A minibinder against the nickel metallochaperone HypA

The starting design was a 93-residue minibinder that lay with its fifth strand paired against a strand of its target, the hydrogenase maturation nickel metallochaperone HypA from Acidobacteriota. Nothing here was measured: all structures and effects on binding are computed predictions.

Target sequence: MHELSIAVSIVDAVCEELQRRGDPRLIAVHLTMGALSGVVKESLLFAYDAACEGTPLAGTQLVIEETPGEEFLVTALEIEDERDAAD

Starting design: DETEFVDVEIRKNDDGTFPEEAELERSPNVRIGVRRLPDGLVEITLRVRNDNGVVARRRLIADARGRTLRIRIEIVDDGDDIRLLVRLTSLNQ

Computed backbone of the complex, before any changes:
């Protein structure tokens, strides 16, 4: 499994989702990664930063929650909320 | 200079859905909203205010596959800025 190819796929999917939601300002991508997924966390973090260069995701963070299983999925998008709540 | 931790757990209903809407006010300055979205998603909103009137807001759109979504928020307040550091854990319990 090649971490750069995985990172590019994540960035592409996230970019598409943000476009569907009106291009909000992304702070972080939250990822759940199982110990049995075959992916190396530090390699993926490095690849993520590289994959984000030249995209709207440059400067965003990949936040990884490790689990014992085989999971590998994006669990959340963290967005800077600039909506006025009027409080 | 000051750091505060807030921990919240949100459990799905018996039918596997998140509560349609919930709001938790941990203090006058810390408010957390949870709202069910279509397709098994949940929106989490965070609003934190400090004594200087600085407000930090975050919105998370989460696909929590487990029965319980655990949210840990680290609030780092230096008076002029508030940084929110969020960790999500999806639990099958």
């Amino acid at each position: 499994m090649h971490e750069l190819s995985i990172a590019v796929s994540i960035v592409d999917a996230v970019c598409e989702e943000l476009q569907r939601r009106g291009d909000p300002r992304l702070i972080a991508v939250h990822l759940t990664m199982g110990a049995l997924s075959g992916v190396v966390k530090e390699s993926l973090l490095f690849a993520y930063d590289a994959a984000c260069e030249g995209t709207p995701l440059a400067g965003t963070q990949l936040v990884i929650e490790e689990t014992p299983g085989e999971e590998f999925l994006v669990t959340a998008l963290e967005i800077e909320d600039e909506r006025d709540a009027a409080d | 200079d000051e750091t505060e931790f807030v921990d919240v757990e949100i459990r799905k209903n018996d039918d596997g859905t998140f509560p349609e809407e919930a709001e938790l006010e941990r203090s006058p300055n810390v408010r957390i909203g949870v709202r069910r979205l279509p397709d098994g998603l949940v929106e989490i909103t965070l609003r934190v205010r400090n004594d200087n009137g600085v407000v930090a807001r975050r919105r998370l759109i989460a696909d929590a596959r487990g029965r319980t979504l655990r949210i840990r928020i680290e609030i780092v307040d230096d008076g002029d800025d508030i940084r929110l550091l969020v960790r999500l854990t999806s639990l099958n319990q």

Binder Arg59, Ile61 and Asp63 made backbone hydrogen bonds with target Ile79, Leu77 and Thr75, respectively. Binder Leu60 and Val86 rested on target Glu78, with Leu60 also reaching His30. Binder Arg58, Arg87 and Arg31 formed salt bridges with target Glu78, Glu65 and Asp87, respectively. Each variant was made from, and compared with, the best design so far, called the parent.

1. Engineered into the parent, Arg57Glu+Ile61Thr was predicted to loosen binding greatly. Arg57 had lain against target Asp81, and Ile61 had paired with target Leu77, but the variant could not be placed reliably. A carboxylate beside Asp81 may have been repelled, although either mutation could have been responsible.

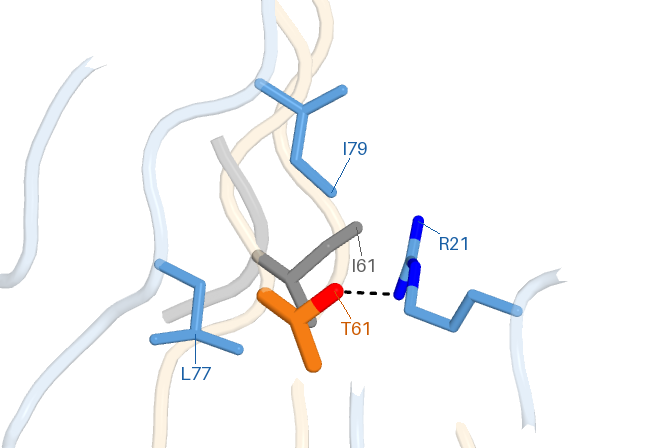
Ile61Thr with target Arg21, Leu77 and Ile79; in close-ups the old side chain is gray, the new one orange and the target's residues blue. Here and below, any dashes link polar atoms that lie close in one sampled model; the description keeps to bonds found in a majority of the models.

2. After Leu84Tyr, the binder was expected to bind more loosely. Both side chains only grazed target Glu78. Binder Arg57 gained a hydrogen bond to the backbone of target Asp84, while Arg59 left target Asp81, so any cost of the larger ring was probably indirect.

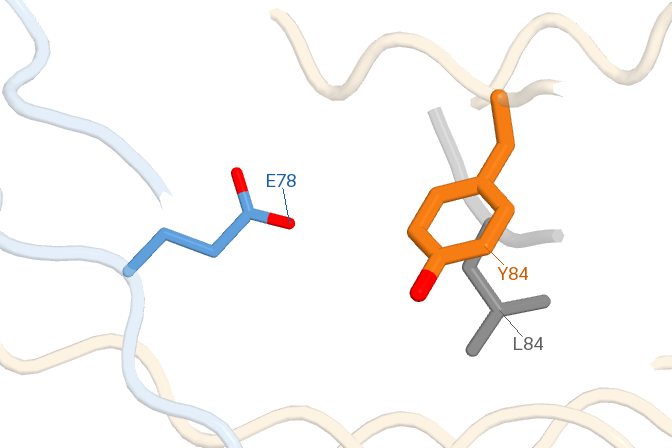
Leu84Tyr with target Glu78.

3. Predicted binding under Arg59Met+Leu84Arg was severely impaired. The pose shifted: Met59 lay on target His30, Ala76 and Glu78, and binder Arg58 took over the backbone bond to target Ile79, losing its salt bridge with Glu78. Position 84 remained marginal. The paired strands appeared to have slipped out of register.

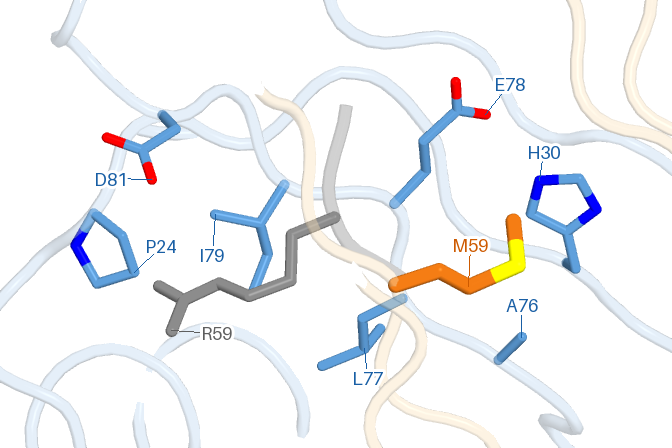
Arg59Met with target Pro24, His30, Ala76, Leu77, Glu78, Ile79 and Asp81.

4. The Ile61Tyr+Val86Arg variant was modelled as a far looser binder than the parent. No dependable pose emerged to replace Ile61's pairing with target Leu77 and Val86's contact with target Glu78. One or both of the bulkier side chains may have crowded the strand junction.

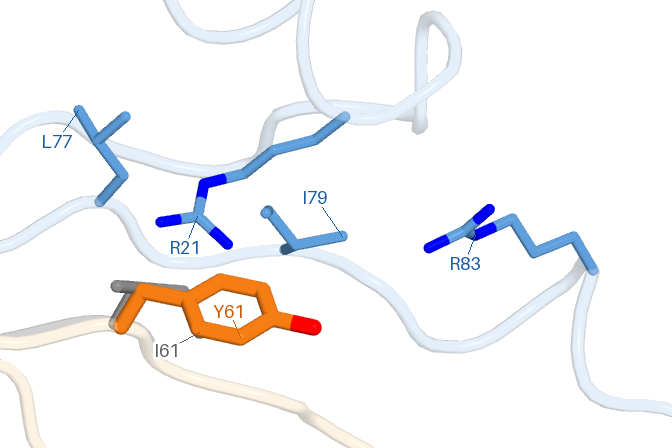
Ile61Tyr with target Arg21, Leu77, Ile79 and Arg83.

5. Introduced into the parent, Ala62Val+Asp63Phe tightened predicted binding. Phe63 kept the backbone bond to target Thr75 and spread its ring over target Glu17, Thr75, Ala76 and Leu77, while Val62 settled on Ala76. Binder Leu88 replaced Leu60 on target His30. Burying nonpolar surface between the target's helix and strand plausibly helped, though the mutations were not separated. This variant became the parent.

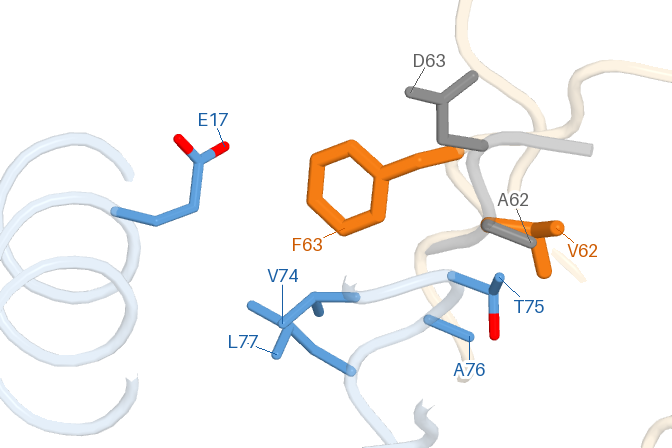
Asp63Phe and Ala62Val with target Glu17, Val74, Thr75, Ala76 and Leu77.

6. After Val42Pro, the binder was expected to bind more tightly. Neither residue, in the fourth strand, made lasting contact with the target. However, binder Arg59 and Ile61 now pressed on target Ile79 and Leu60 regained target His30, while Val62 left Ala76. Proline restricts the backbone and may have subtly repositioned the binding strand. The mutation was carried forward.

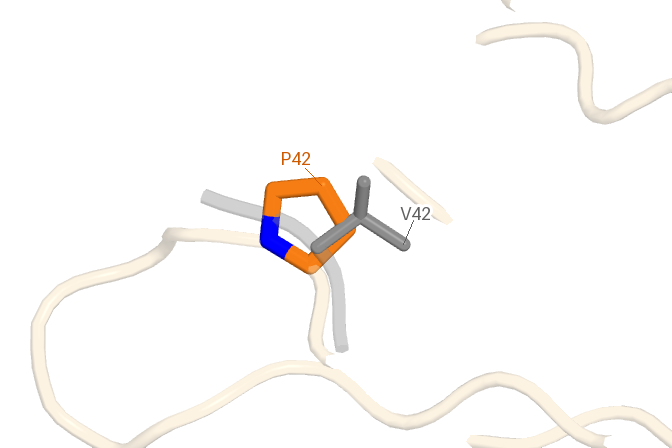
Val42Pro, with no target residue close enough to draw.

7. Computed binding under Asp39Asn+Leu60Val+Phe63Asp was greatly impaired. Asn39 lacked the salt bridge that Asp39 had by now formed with target Arg21. The shorter Val60 kept target Glu78 but missed His30, and Asp63 retained only the backbone bond to target Thr75. Lost packing was a likely cause, and Val62's return to target Ala76 did not compensate.

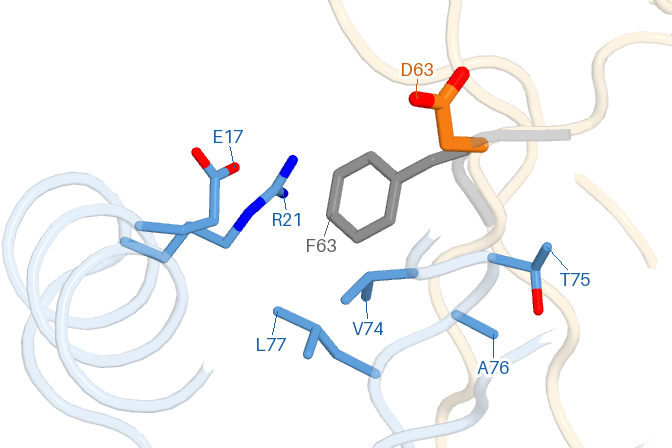
Phe63Asp with target Glu17, Arg21, Val74, Thr75, Ala76 and Leu77.

8. The Ile61Val+Phe63Arg variant was predicted to bind less tightly than the parent. Val61 still touched target Arg21 but no longer Ile79. Arg63 formed a salt bridge with target Glu17, yet approached the like charges of Arg20 and Arg21 and gave up Val74, Ala76 and Leu77. The new ion pair seemed a poor exchange for nonpolar contact.

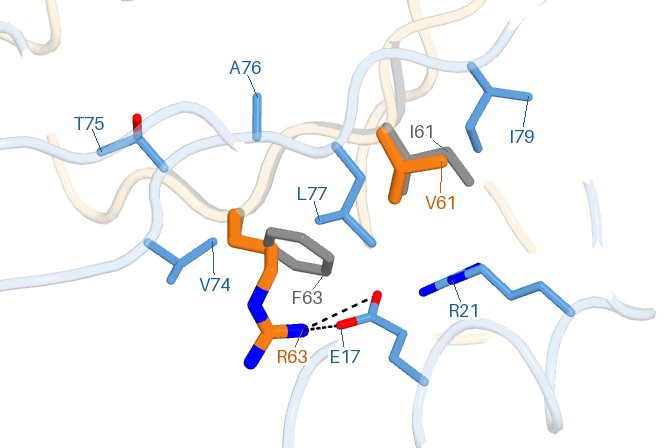
Phe63Arg and Ile61Val with target Glu17, Arg21, Val74, Thr75, Ala76, Leu77 and Ile79.

9. Built into the parent, Arg31Tyr+Arg47Lys+Leu84Ser sharply loosened predicted binding. Arg31 was already out of contact, Arg47 and Leu84 had only brushed target Asp87 and Glu78, and none of the replacements engaged the target. Elsewhere, binder Asp39, Leu60 and Phe63 lost target Arg21, His30 and Glu17, respectively, suggesting an indirect disturbance.

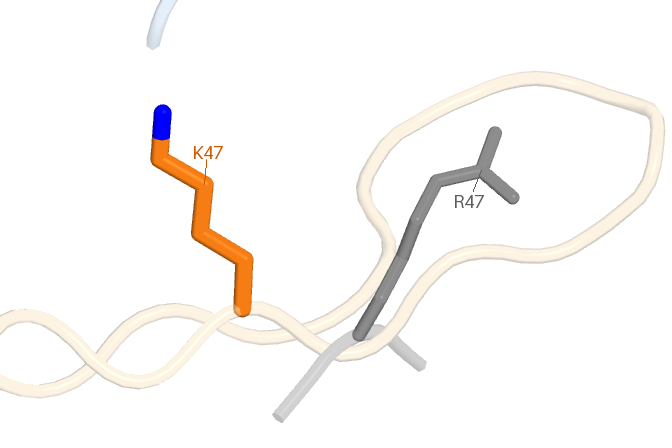
Arg47Lys, with the old binder laid onto the new pose and no target residue close enough to draw.

10. After Leu37Ile+Phe63Tyr+Thr89Tyr, the binder was expected to bind far more loosely. Position 37 stayed at the fringe of target Arg21. Tyr63 hydrogen-bonded to target Glu17 and kept the ring's contacts except Val74, while Tyr89 leaned on target Glu65. Binder Leu60 lost target His30, but these modest changes hardly explained so large a drop.

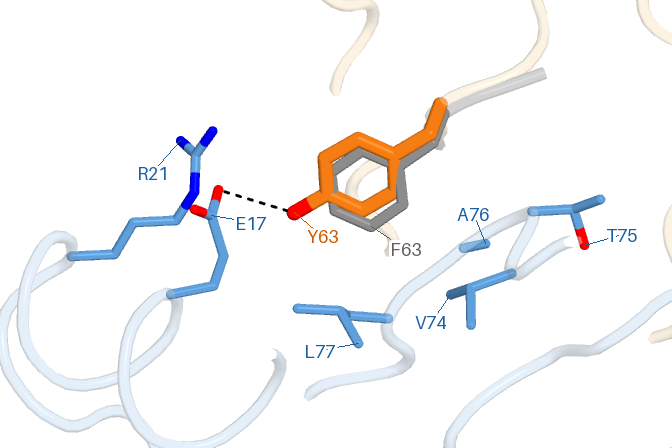
Phe63Tyr with target Glu17, Arg21, Val74, Thr75, Ala76 and Leu77.

11. Predicted binding under Arg47His was essentially preserved. The faint contact with target Asp87 disappeared, as did binder Arg58's contact with target Ile27. Arginine therefore seemed dispensable at this peripheral position, but the parent was retained.

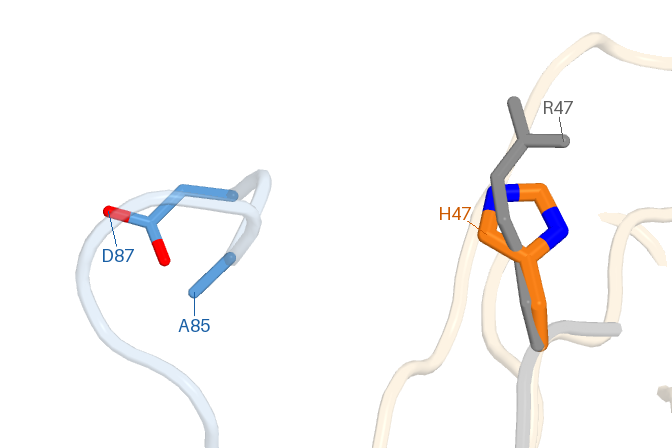
Arg47His with target Ala85 and Asp87.

12. The Leu88Phe+Thr89Ala variant was modelled as a much weaker binder than the parent. Phe88 kept target His30 and added Ala76, while position 89 remained barely within reach of target Glu65. Binder Leu60 lost His30, perhaps displaced by the ring, although alanine's poorer strand propensity could also have mattered.

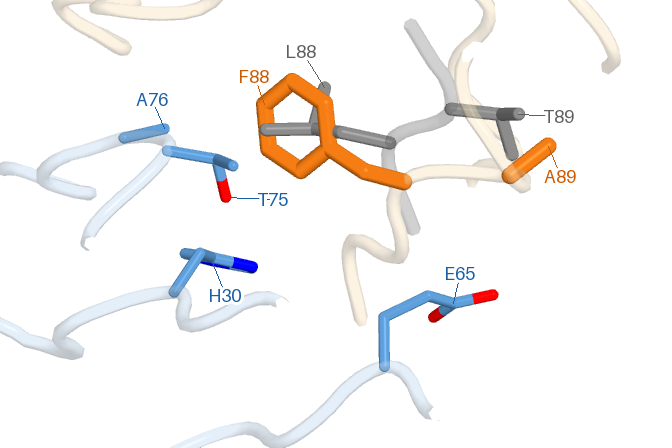
Leu88Phe and Thr89Ala with target His30, Glu65, Thr75 and Ala76.

13. Engineered into the parent, Phe63Glu+Arg65Asp+Val86Ala was predicted to loosen binding greatly. Glu63 put a negative charge near target Glu17 and abandoned Ala76 and Leu77. Ala86 made a backbone hydrogen bond to target His30 but lost valine's packing on His30 and Glu78; position 65 had no stable contact in either form. Repulsion and thinner packing probably combined.

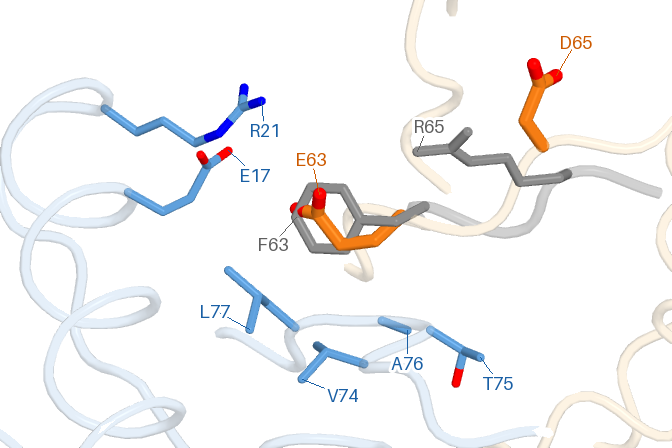
Phe63Glu and Arg65Asp with target Glu17, Arg21, Val74, Thr75, Ala76 and Leu77.

14. After Asp39Asn, the binder was expected to bind about as before, and the parent was kept. The salt bridge with target Arg21 vanished, and binder Leu60 and Leu88 left target His30, while Ala64 paired with target Thr75. The bridge thus appeared expendable, which pointed to positions 60 and 63 as the likelier causes of the loss in variant 7.

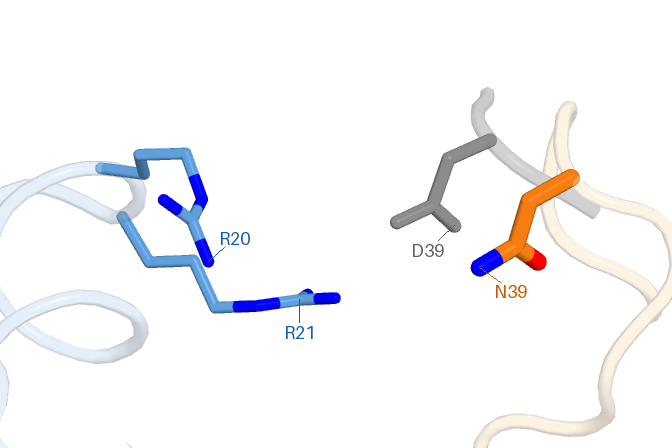
Asp39Asn with target Arg20 and Arg21.

15. Computed binding under Arg58Ala+Phe63Tyr was severely impaired. Ala58 could reproduce neither arginine's salt bridge with target Glu78 nor its packing on Ile27 and Glu78. Tyr63 again hydrogen-bonded to target Glu17 and lost Val74. The truncation offered the readier explanation, but both Tyr63 variants fared poorly, so the hydroxyl may have carried its own cost.

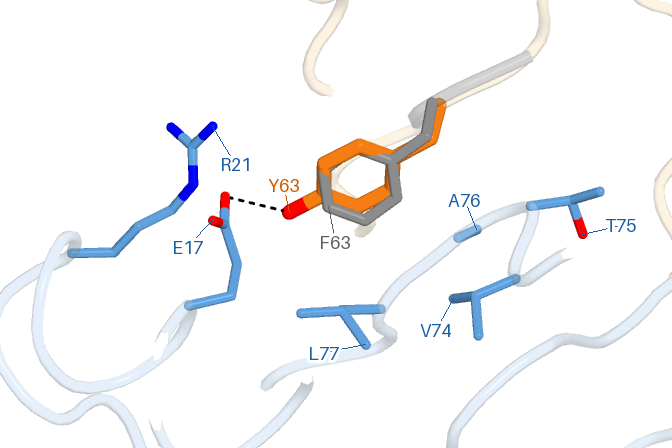
Phe63Tyr with target Glu17, Arg21, Val74, Thr75, Ala76 and Leu77.

16. The Ile73Val+Glu74Arg+Val86Ile variant was predicted to bind more tightly than the parent. Binder positions 73 and 74 stayed clear of the target, while Ile86 covered target His30 and Glu78, as valine had. Binder Leu88 left His30, but Arg57 and Ala64 gained backbone bonds to target Asp81 and Thr75, extending the pairing at both ends. This may have explained the gain, though no single mutation could be credited. The variant became the parent.

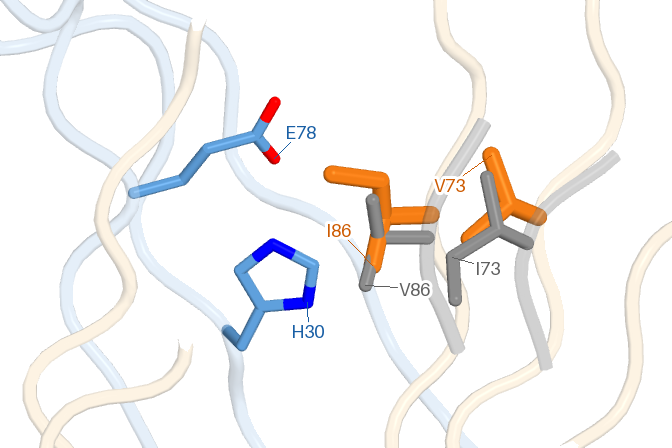
Val86Ile and Ile73Val with target His30 and Glu78.

17. Introduced into the parent, Ala64Leu loosened predicted binding. Alanine had both hydrogen-bonded to and nestled against target Thr75, whereas leucine did neither. Binder Arg65 and Leu88 picked up target Leu73 and His30, but the loop apparently needed a small residue here to approach closely.

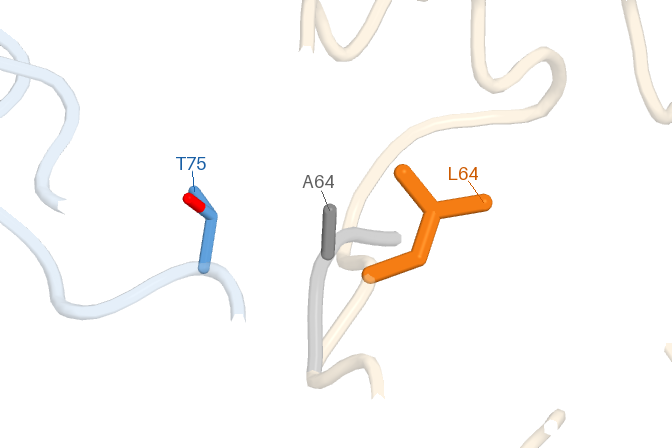
Ala64Leu with target Thr75.

18. After Leu41Gln+Val55Thr+Phe63Glu, the binder was expected to bind more loosely. Gln41 lost a faint contact with target Arg21, and position 55 remained uninvolved. Glu63 kept only its backbone bond, and neighbouring Ala64 detached from target Thr75. Removing the ring probably loosened the whole loop.

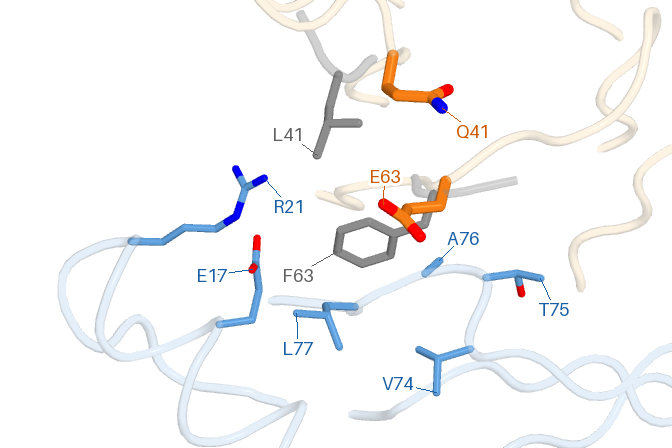
Phe63Glu and Leu41Gln with target Glu17, Arg21, Val74, Thr75, Ala76 and Leu77.

The best design overall was variant 16, carrying Val42Pro+Ala62Val+Asp63Phe+Ile73Val+Glu74Arg+Val86Ile. It was predicted to bind far better than the starting design, through a confidently modelled interface.

Final design: DETEFVDVEIRKNDDGTFPEEAELERSPNVRIGVRRLPDGLPEITLRVRNDNGVVARRRLIVFARGRTLRIRVRIVDDGDDIRLLIRLTSLNQ

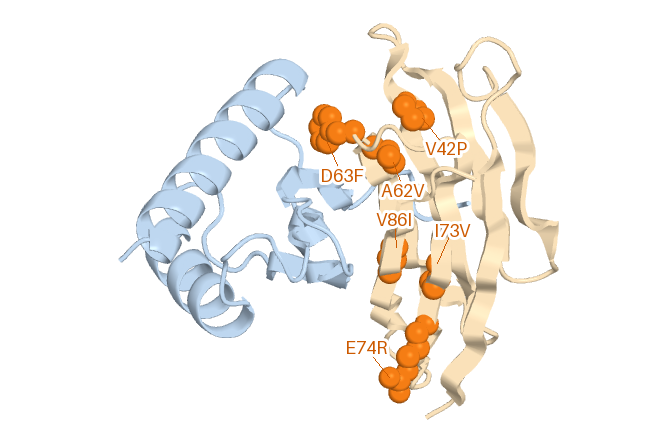
The final complex, with the target pale blue, the binder pale orange and side chains that differ from the start as orange spheres.

The predictions favored a binder whose residues 57 to 64 paired in register with the target from Asp81 to Thr75. Nonpolar side chains accompanied that pairing: Phe63 between target Glu17 and Leu77, Ile61 on target Arg21 and Ile79, and Leu60 and Ile86 over target His30 and Glu78. They also favored a small residue at binder position 64 and proline at 42, away from the interface. Binder Arg57, Arg58, Arg59, Arg72 and Arg87 complemented the target's acidic Asp87, Glu78, Asp81 and Glu65, whereas binder Asp39 and Arg47 were replaceable.

The predictions disfavored leucine at binder position 64 and tyrosine at 84. Variants that put a charge or tyrosine at 63, shortened 58, 60, 61 or 86, enlarged 61 or 88, or replaced Arg57 or Arg59 also fared worse, although each carried other mutations, so these cautions are less certain.